Review of a nanobody design series against ferredoxin:thioredoxin reductase

The surface covered by this binder was a helical face with an adjoining set of loops on ferredoxin:thioredoxin reductase, an enzyme that passes reducing power from ferredoxin to thioredoxins. The helices offered a mixed surface, with an exposed phenylalanine, small residues and several acidic groups; the loops added cysteines, glycines and a proline. The binder was a nanobody, a single antibody domain that makes most of its contacts through three loops, CDR1, CDR2 and CDR3. All structures and rankings here were computed by a structure prediction model; nothing was measured in a laboratory.

Target sequence: MSKTKKEKNIEDTRKFVEMVAKKNAWKLTRDVEFLDSIIDGLNANYNRYGYYSCPCRDGDGVKEEDKDIICPCDYCIPDQEEYGHCYCGLYLTQDFYDSGKETQGIPERRPL

Starting binder sequence: EVQLVESGGGLVQAGGSLRLSCVASGIIYHMTIMAWYRQPPGNERDWVATIMPRVTVYADSVKGRFTVSRDNAKNTLYLQMNSLEPEDTATYYCWDFHNNIWGQGTLVTVSS

Residues were numbered sequentially along each chain, not by an antibody scheme. In the starting design, CDR3 lay over F34 on a target helix and the loop residues C88, Q104 and G105, with binder W95 and F97 supplying the aromatic surface. CDR2 ran along the helices and the loop from P55 to D58: binder T50 hydrogen-bonded to S37, V55 sat on G41 and A44, V57 lay against D40, and R54 formed a salt bridge with D58. From CDR1, I33 reached F34 and C56, while framework residue W47 touched E33. Each variant below was built on the best design so far and replaced it only if it ranked better.

The variant M52→V/F97→W ranked worse, and the starting design was kept. M52, in CDR2, had rested against target P55; F97, in CDR3, had covered F34, C88, Q104 and G105. The model gave no reliable placement for the variant, so its contacts could not be compared. One substitution shortened a side chain and the other enlarged one, and either change in size may have disturbed the fit. The pair left their shares unresolved.

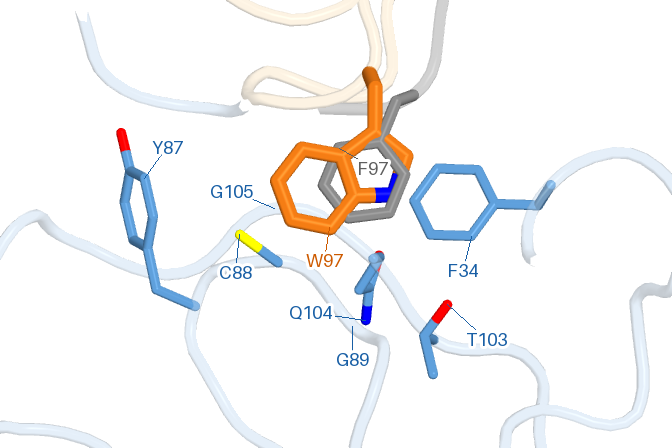
Close-up of F97→W, with the old side chain in gray, the new one in orange and target residues including F34, C88, Q104 and G105 in blue. The close-ups each come from a single predicted structure, whose polar contacts are dashed; a bond that most other predictions lack is treated as absent in the text.

The substitution F97→Y left the ranking about where it was, so F97 stayed in the best design so far. Y97 still lay against F34, C88 and Q104, and it added T103. Its side chain hydrogen-bonded to the backbone of C88 and G89, and its own backbone paired with that of G105. The aromatic ring was preserved, which probably explains why the change was predicted to be tolerated; the added polar contacts may have been offset by the cost of burying a hydroxyl.

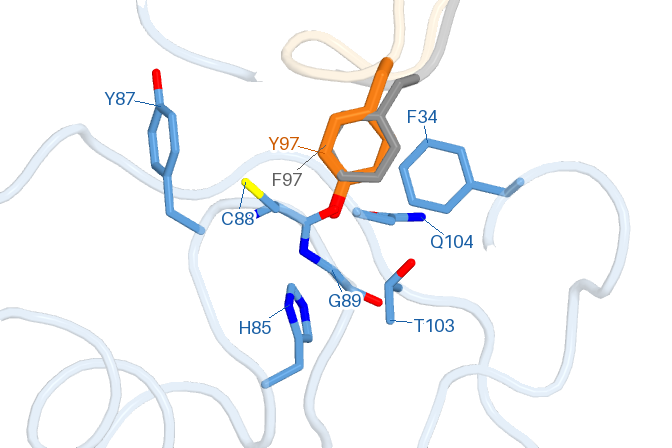
Close-up of F97→Y beside target residues F34, C88, G89, T103 and Q104.

At the CDR2 position facing the acidic loop, R54→L was predicted to be damaging, and R54 was retained. R54 had formed a salt bridge with target D58, while its backbone hydrogen-bonded to R48. The model did not place the variant dependably, so the fate of the backbone bond was unknown. Leucine carries no charge, however, and could not have replaced the salt bridge, a likely reason for the loss.

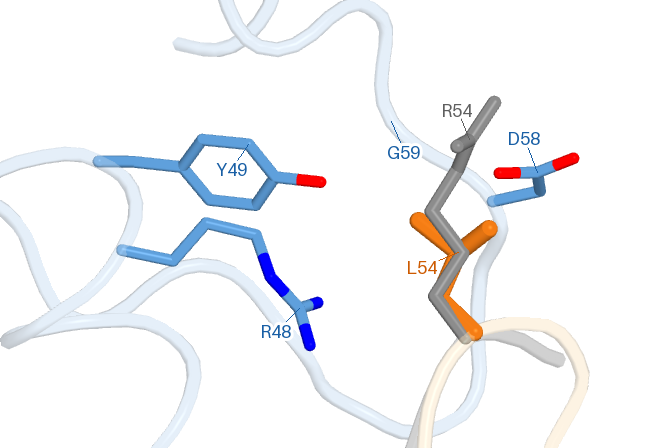
Close-up of R54→L, with the variant laid onto the earlier design's pose, near target residues R48, Y49, D58 and G59.

Position 97 was changed again, this time by F97→Q, which is expected to hurt binding; the best design so far was unchanged. The phenylalanine had sat among F34, C88, Q104 and G105. No dependable pose was available for Q97, so the lost contacts could not be listed. Glutamine has a polar, non-aromatic side chain, probably a poor substitute for a ring facing F34.

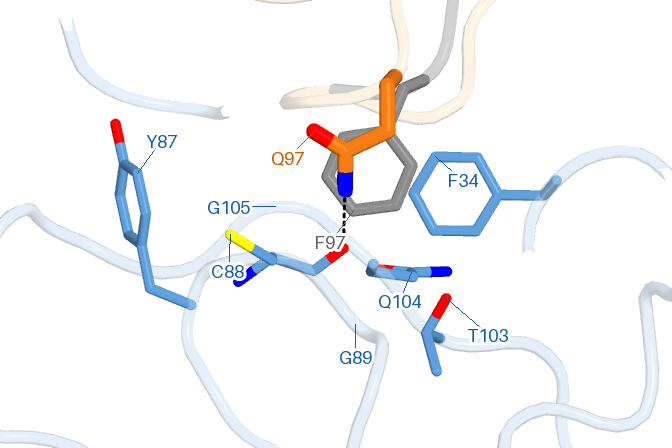
Close-up of F97→Q, with target residues F34, Y87, C88, G89, T103, Q104 and G105.

The next variant, T50→S/M52→F, ranked worse and was not carried forward. Both residues belonged to CDR2: T50 hydrogen-bonded to target S37 and rested on it, while M52 covered P55. The predicted placement was too uncertain to show what became of either contact. Serine could still hydrogen-bond but lacked threonine's methyl group, whereas phenylalanine was a rigid replacement for flexible methionine. Either difference might have mattered, and the pair did not separate them.

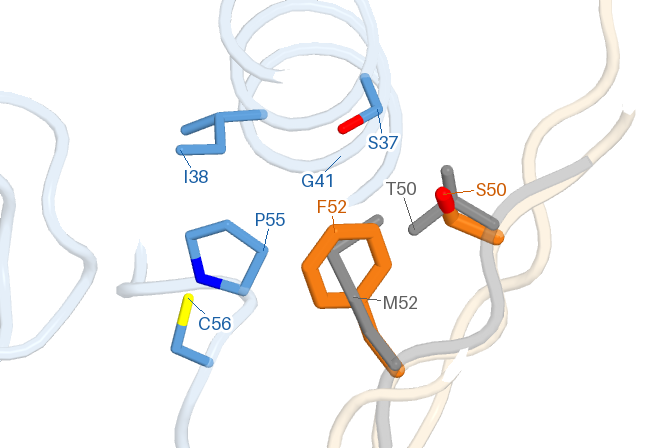
Close-up of T50→S and M52→F, with target residues S37, I38, G41, P55 and C56.

Near the end of CDR3, N100→H ranked about the same, and N100 stayed. Both the old and the new side chain lay against target Q104. Nearby, F97 lost its contacts with Q104 and G105, yet the ranking hardly moved. Histidine, like asparagine, is polar, and that shared character may be why this edge of the interface accepted it.

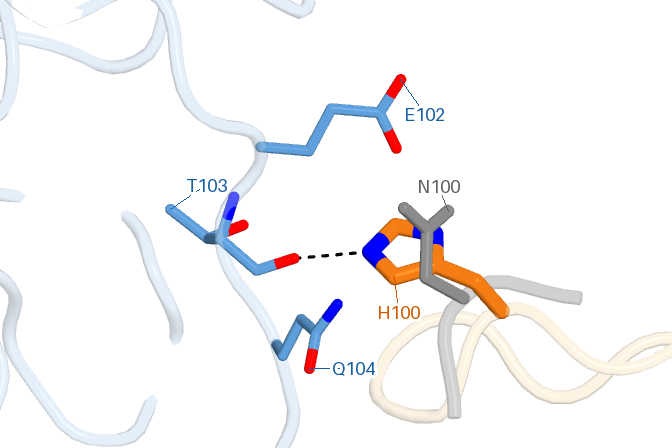
Close-up of N100→H beside target residues E102, T103 and Q104.

The CDR3 substitution H98→T was also computed to be roughly neutral, so H98 remained in place. The backbone of residue 98 kept its hydrogen bond with the backbone of G105, and the new side chain still touched that glycine. F97 gained contact with T103. Because the main interaction ran through the backbone, the identity of the side chain probably counted for little here.

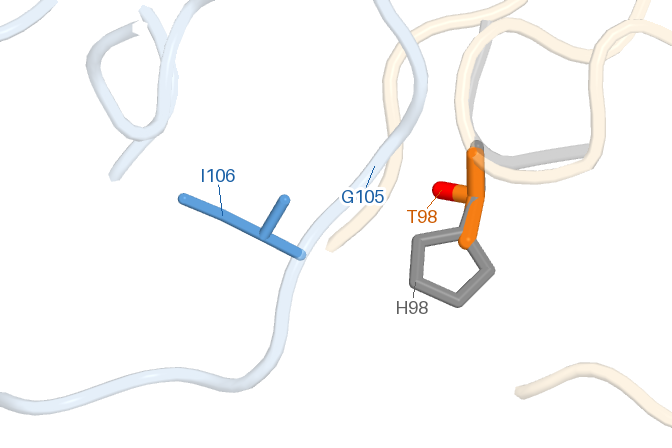
Close-up of H98→T beside target residues G105 and I106.

The variant T32→F/P53→Y is expected to reduce affinity, and the best design so far stood. T32, in CDR1, had only a marginal contact with C56, whereas P53, in CDR2, lay across C56, R57 and D58. The model's placement of the variant was not trustworthy enough to compare contacts. Both substitutions introduced large aromatic side chains near the same target loop, so crowding is a plausible cause, though neither could be blamed alone.

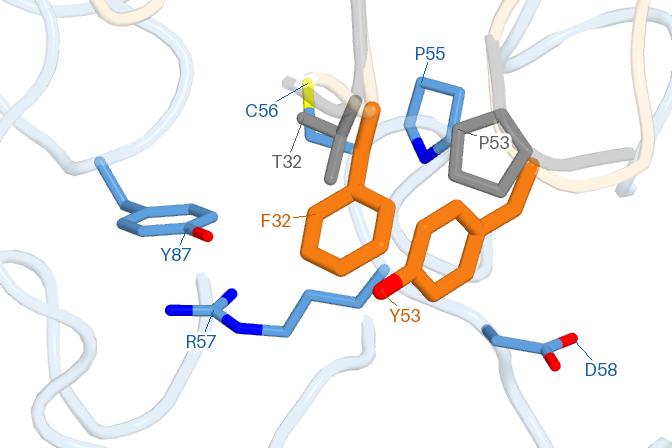
Close-up of T32→F and P53→Y, with target residues P55, C56, R57, D58 and Y87.

I33→S/N100→D, one substitution in CDR1 and one in CDR3, ranked worse and was set aside. I33 had supplied a greasy contact to F34 and C56; N100 had rested on Q104. The new contacts could not be read from an unreliable pose. Serine offered far less hydrophobic surface, and aspartate brought a negative charge close to target E102. Either could have been unfavorable, but their effects were not isolated.

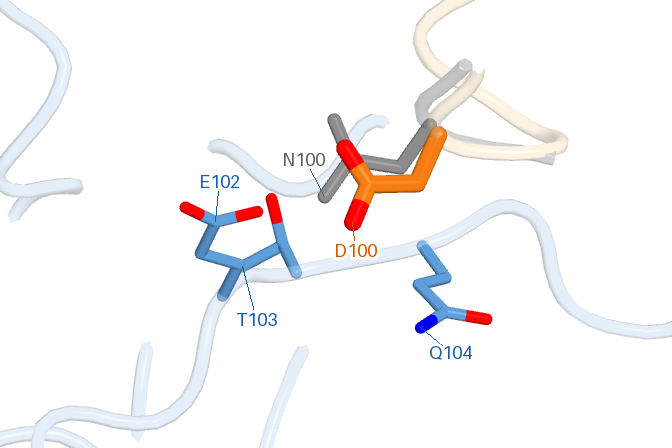
Close-up of N100→D, with the variant laid onto the earlier design's pose, near target residues E102, T103 and Q104.

In CDR2, V55→T ranked better and became the best design so far. V55 had touched G41 and A44 on the target helix; T55 kept G41 but lost A44, and F97 lost its contact with G105. The contacts therefore did not account for the gain. Threonine is close to valine in size but more polar, which may have suited this helical surface better.

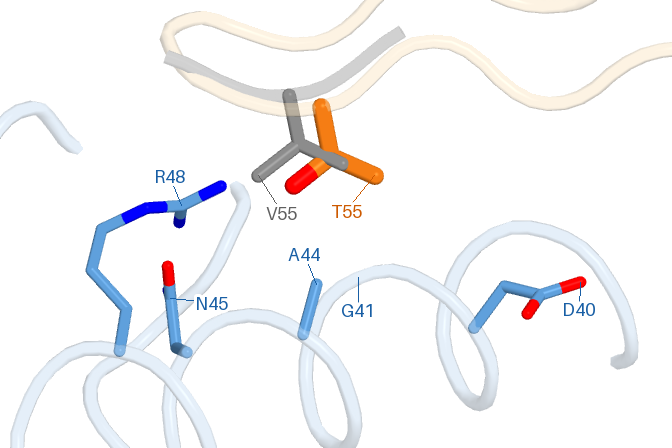
Close-up of V55→T beside target residues D40, G41, A44, N45 and R48.

The CDR1 substitution H30→K was predicted to be advantageous and was carried forward. H30 had made only fleeting contact with target Y87 and E108, and K30 made no steady contact at all. Elsewhere, N100 regained its contact with Q104. No direct interaction explained the improvement; a general attraction between lysine's positive charge and nearby acidic residues such as E108 is one possibility.

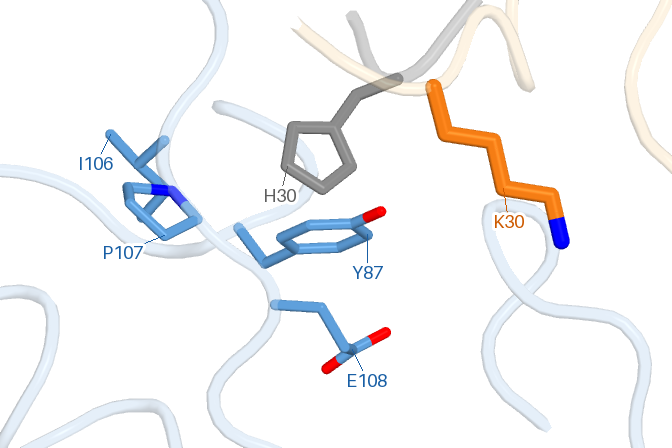
Close-up of H30→K near target residues Y87, I106, P107 and E108.

Also in CDR1, I33→L ranked far better, making it the new best design so far. L33 kept its contact with F34 but lost the one with C56. The change also came with losses in CDR3: H98 no longer bonded to or touched G105, and N100 lost a hydrogen bond to E102. The contact list thus gave no reason for so large a gain. Leucine's different branching may simply have fitted better against F34.

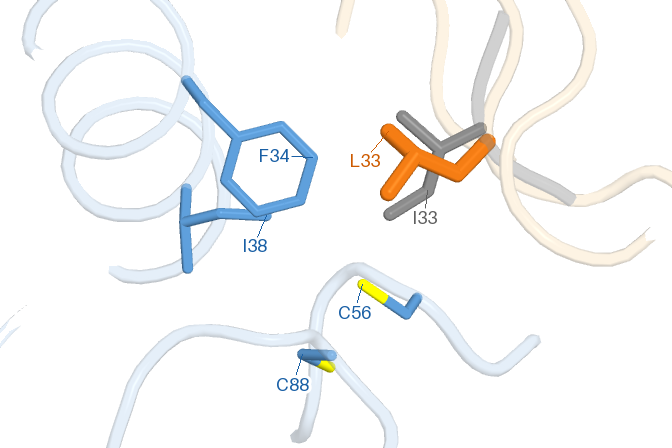
Close-up of I33→L beside target residues F34, I38, C56 and C88.

P53→L/R54→G, at neighboring CDR2 positions, ranked far worse, and neither substitution was kept. P53 had lain on C56 and D58; L53 shifted to R57 and D58. R54 had made a salt bridge with D58, a hydrogen bond to Y49, and both a backbone hydrogen bond and side-chain contact with R48, while G54 retained only a trace of contact with R48. K30 picked up a salt bridge with D58, and T32 and L33 reached C56, but T55 lost G41. The missing arginine side chain probably contributed, though the pair did not prove it.

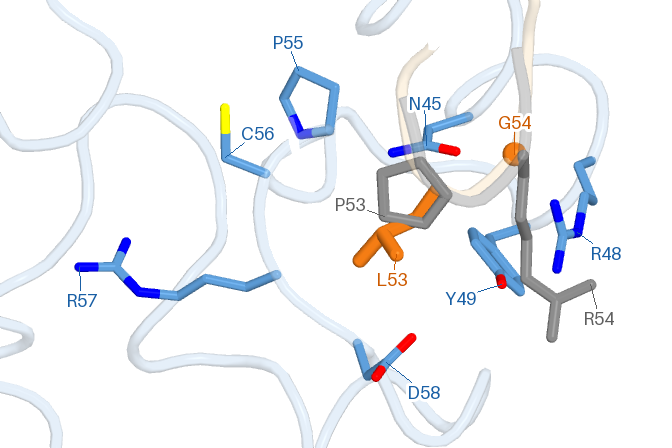
Close-up of P53→L and R54→G, with target residues N45, R48, Y49, P55, C56, R57 and D58.

The variant T55→L/W95→Y was computed to be strongly unfavorable, leaving the best design so far as it was. In CDR2, T55 had rested on G41 and A44, but L55 moved to D40, an acidic neighbor ill-suited to a greasy side chain. In CDR3, W95 had covered F34, while the smaller Y95 made no lasting target contact. F97 also lost C88, Q104 and G105. Both changes may have hurt, and the large drop could not be divided between them.

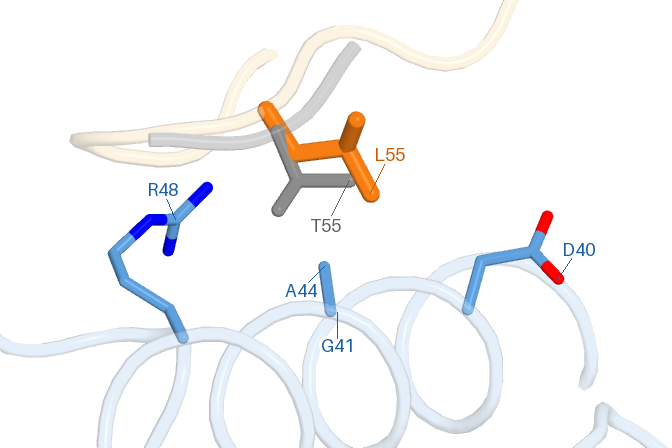
Close-up of T55→L beside target residues D40, G41, A44 and R48.

On its own, W95→R ranked far worse, and W95 was kept. The tryptophan had lain against F34; R95 instead formed a salt bridge with D31. H98 regained its backbone pairing with G105, and N100 its hydrogen bond to E102, but T32 lost a hydrogen bond to the backbone of C56, and F97 lost C88 and Q104. The new charge pair evidently did not compensate in the model, probably because arginine could not replace the broad aromatic surface over F34.

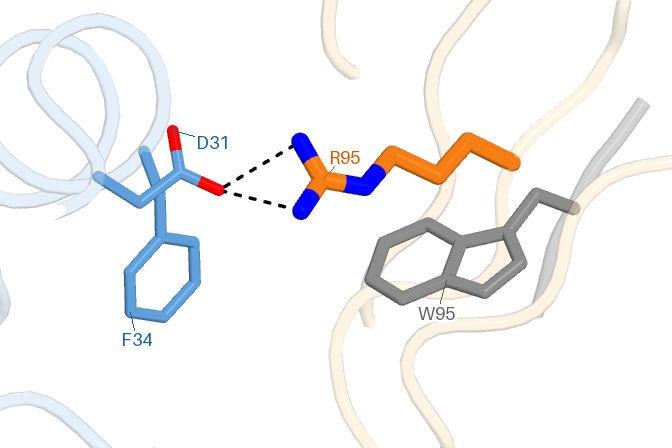
Close-up of W95→R beside target residues D31 and F34.

F97→N was predicted to be severely damaging and was rejected. F97 had covered F34, C88, T103, Q104 and G105, whereas N97 only grazed Y87, Q104 and G105. W95 lost its contact with F34 as well. A short polar side chain in place of a large ring probably left much of this hydrophobic patch uncovered.

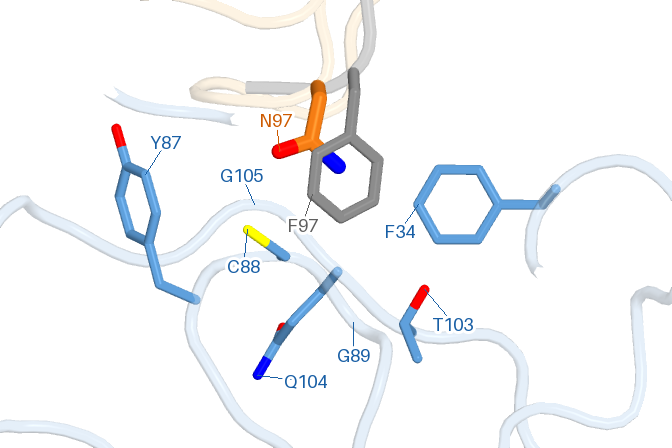
Close-up of F97→N, with target residues F34, Y87, C88, G89, T103, Q104 and G105.

In CDR2, V57→N ranked worse, so V57 stayed. N57 still lay against S37 and D40, and it even gained a hydrogen bond to D40. L33 reached C56, while M52 lost G41. An extra hydrogen bond was therefore not enough to raise the ranking; the cost of burying a more polar side chain may have outweighed it.

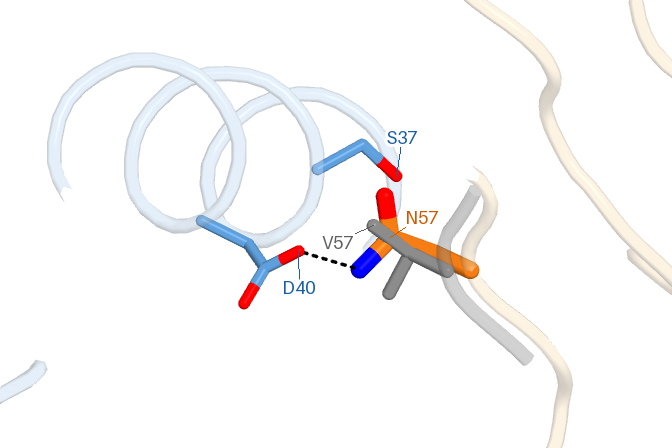
Close-up of V57→N beside target residues S37 and D40.

T50→Q, another CDR2 substitution, is expected to hurt badly, and T50 was retained. Q50 made the same listed interactions as T50, a hydrogen bond to S37 and contact with that residue, and L33 gained C56. The contacts did not explain the sharp fall. Glutamine is longer than threonine, so it may have been harder to accommodate in this space.

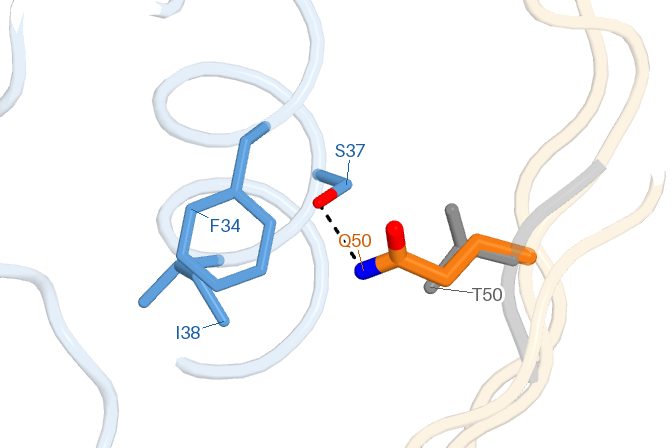
Close-up of T50→Q beside target residues F34, S37 and I38.

The CDR1 variant Y29→K/T32→L ranked better and became the best design so far. Y29 had rested on target P107; K29 made no steady contact. T32 had used its side chain to hydrogen-bond to the backbone of C56, whereas L32 lay directly against that cysteine. The side chain of N100 also gained a hydrogen bond to the backbone of G105. Leucine's greasy surface probably suited C56, but the benefit could not be assigned to either substitution alone.

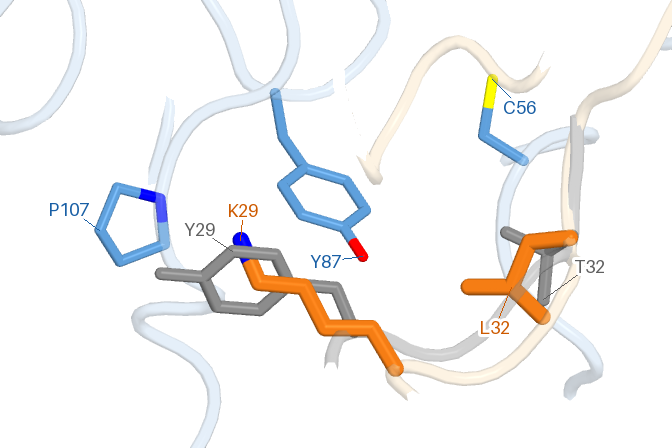
Close-up of Y29→K and T32→L, with target residues C56, Y87 and P107.

That variant was the overall best, and it ranked far better than the starting design. It carried Y29→K, H30→K, T32→L, I33→L and V55→T.

Final binder sequence: EVQLVESGGGLVQAGGSLRLSCVASGIIKKMLLMAWYRQPPGNERDWVATIMPRTTVYADSVKGRFTVSRDNAKNTLYLQMNSLEPEDTATYYCWDFHNNIWGQGTLVTVSS

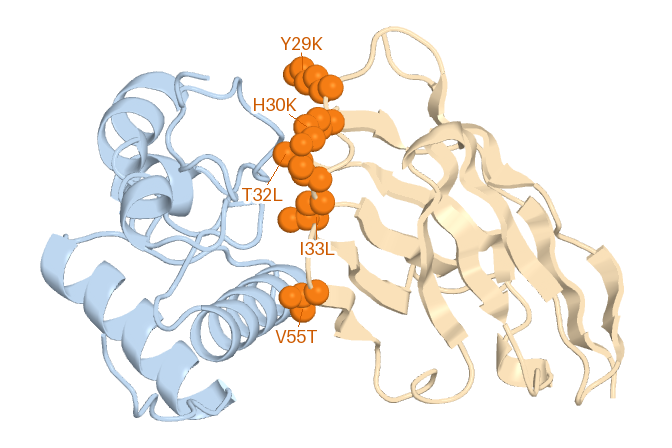
The whole final complex, with the target in pale blue, the binder in pale orange and the side chains that differ from the start as orange spheres.

The predictions favored a binder that placed hydrophobic and aromatic side chains over F34 and the cysteine-bearing loops, with a positive charge held near D58. In CDR3, position 97 called for an aromatic ring: F and Y ranked alike, Q and N ranked worse, and W remained unresolved because it was tried only alongside M52→V. W was also favored at 95, where R alone was strongly unfavorable; Y failed only in a pair. Positions 98 and 100 were more forgiving, accepting H98→T and N100→H, while N100→D was tried only with I33→S.

In CDR1, L was clearly favored over I at 33, facing F34. K was favored at 30 despite having no steady contact. K29 and L32 succeeded together, so their separate values remained open. In CDR2, R54 was worth keeping for its charge opposite D58, and T50 for its compact fit at S37. T was preferred to V at 55, and V to N at 57. M52 and P53 were best left alone for now, since every replacement ranked worse, though always in company.

The predictions advised against trading aromatic cover at 95 or 97 for polar or charged groups, removing the charge at 54, or lengthening the side chain at 50. They also cautioned against counting contacts: V57→N gained a hydrogen bond and ranked worse, while I33→L lost several contacts and ranked far better.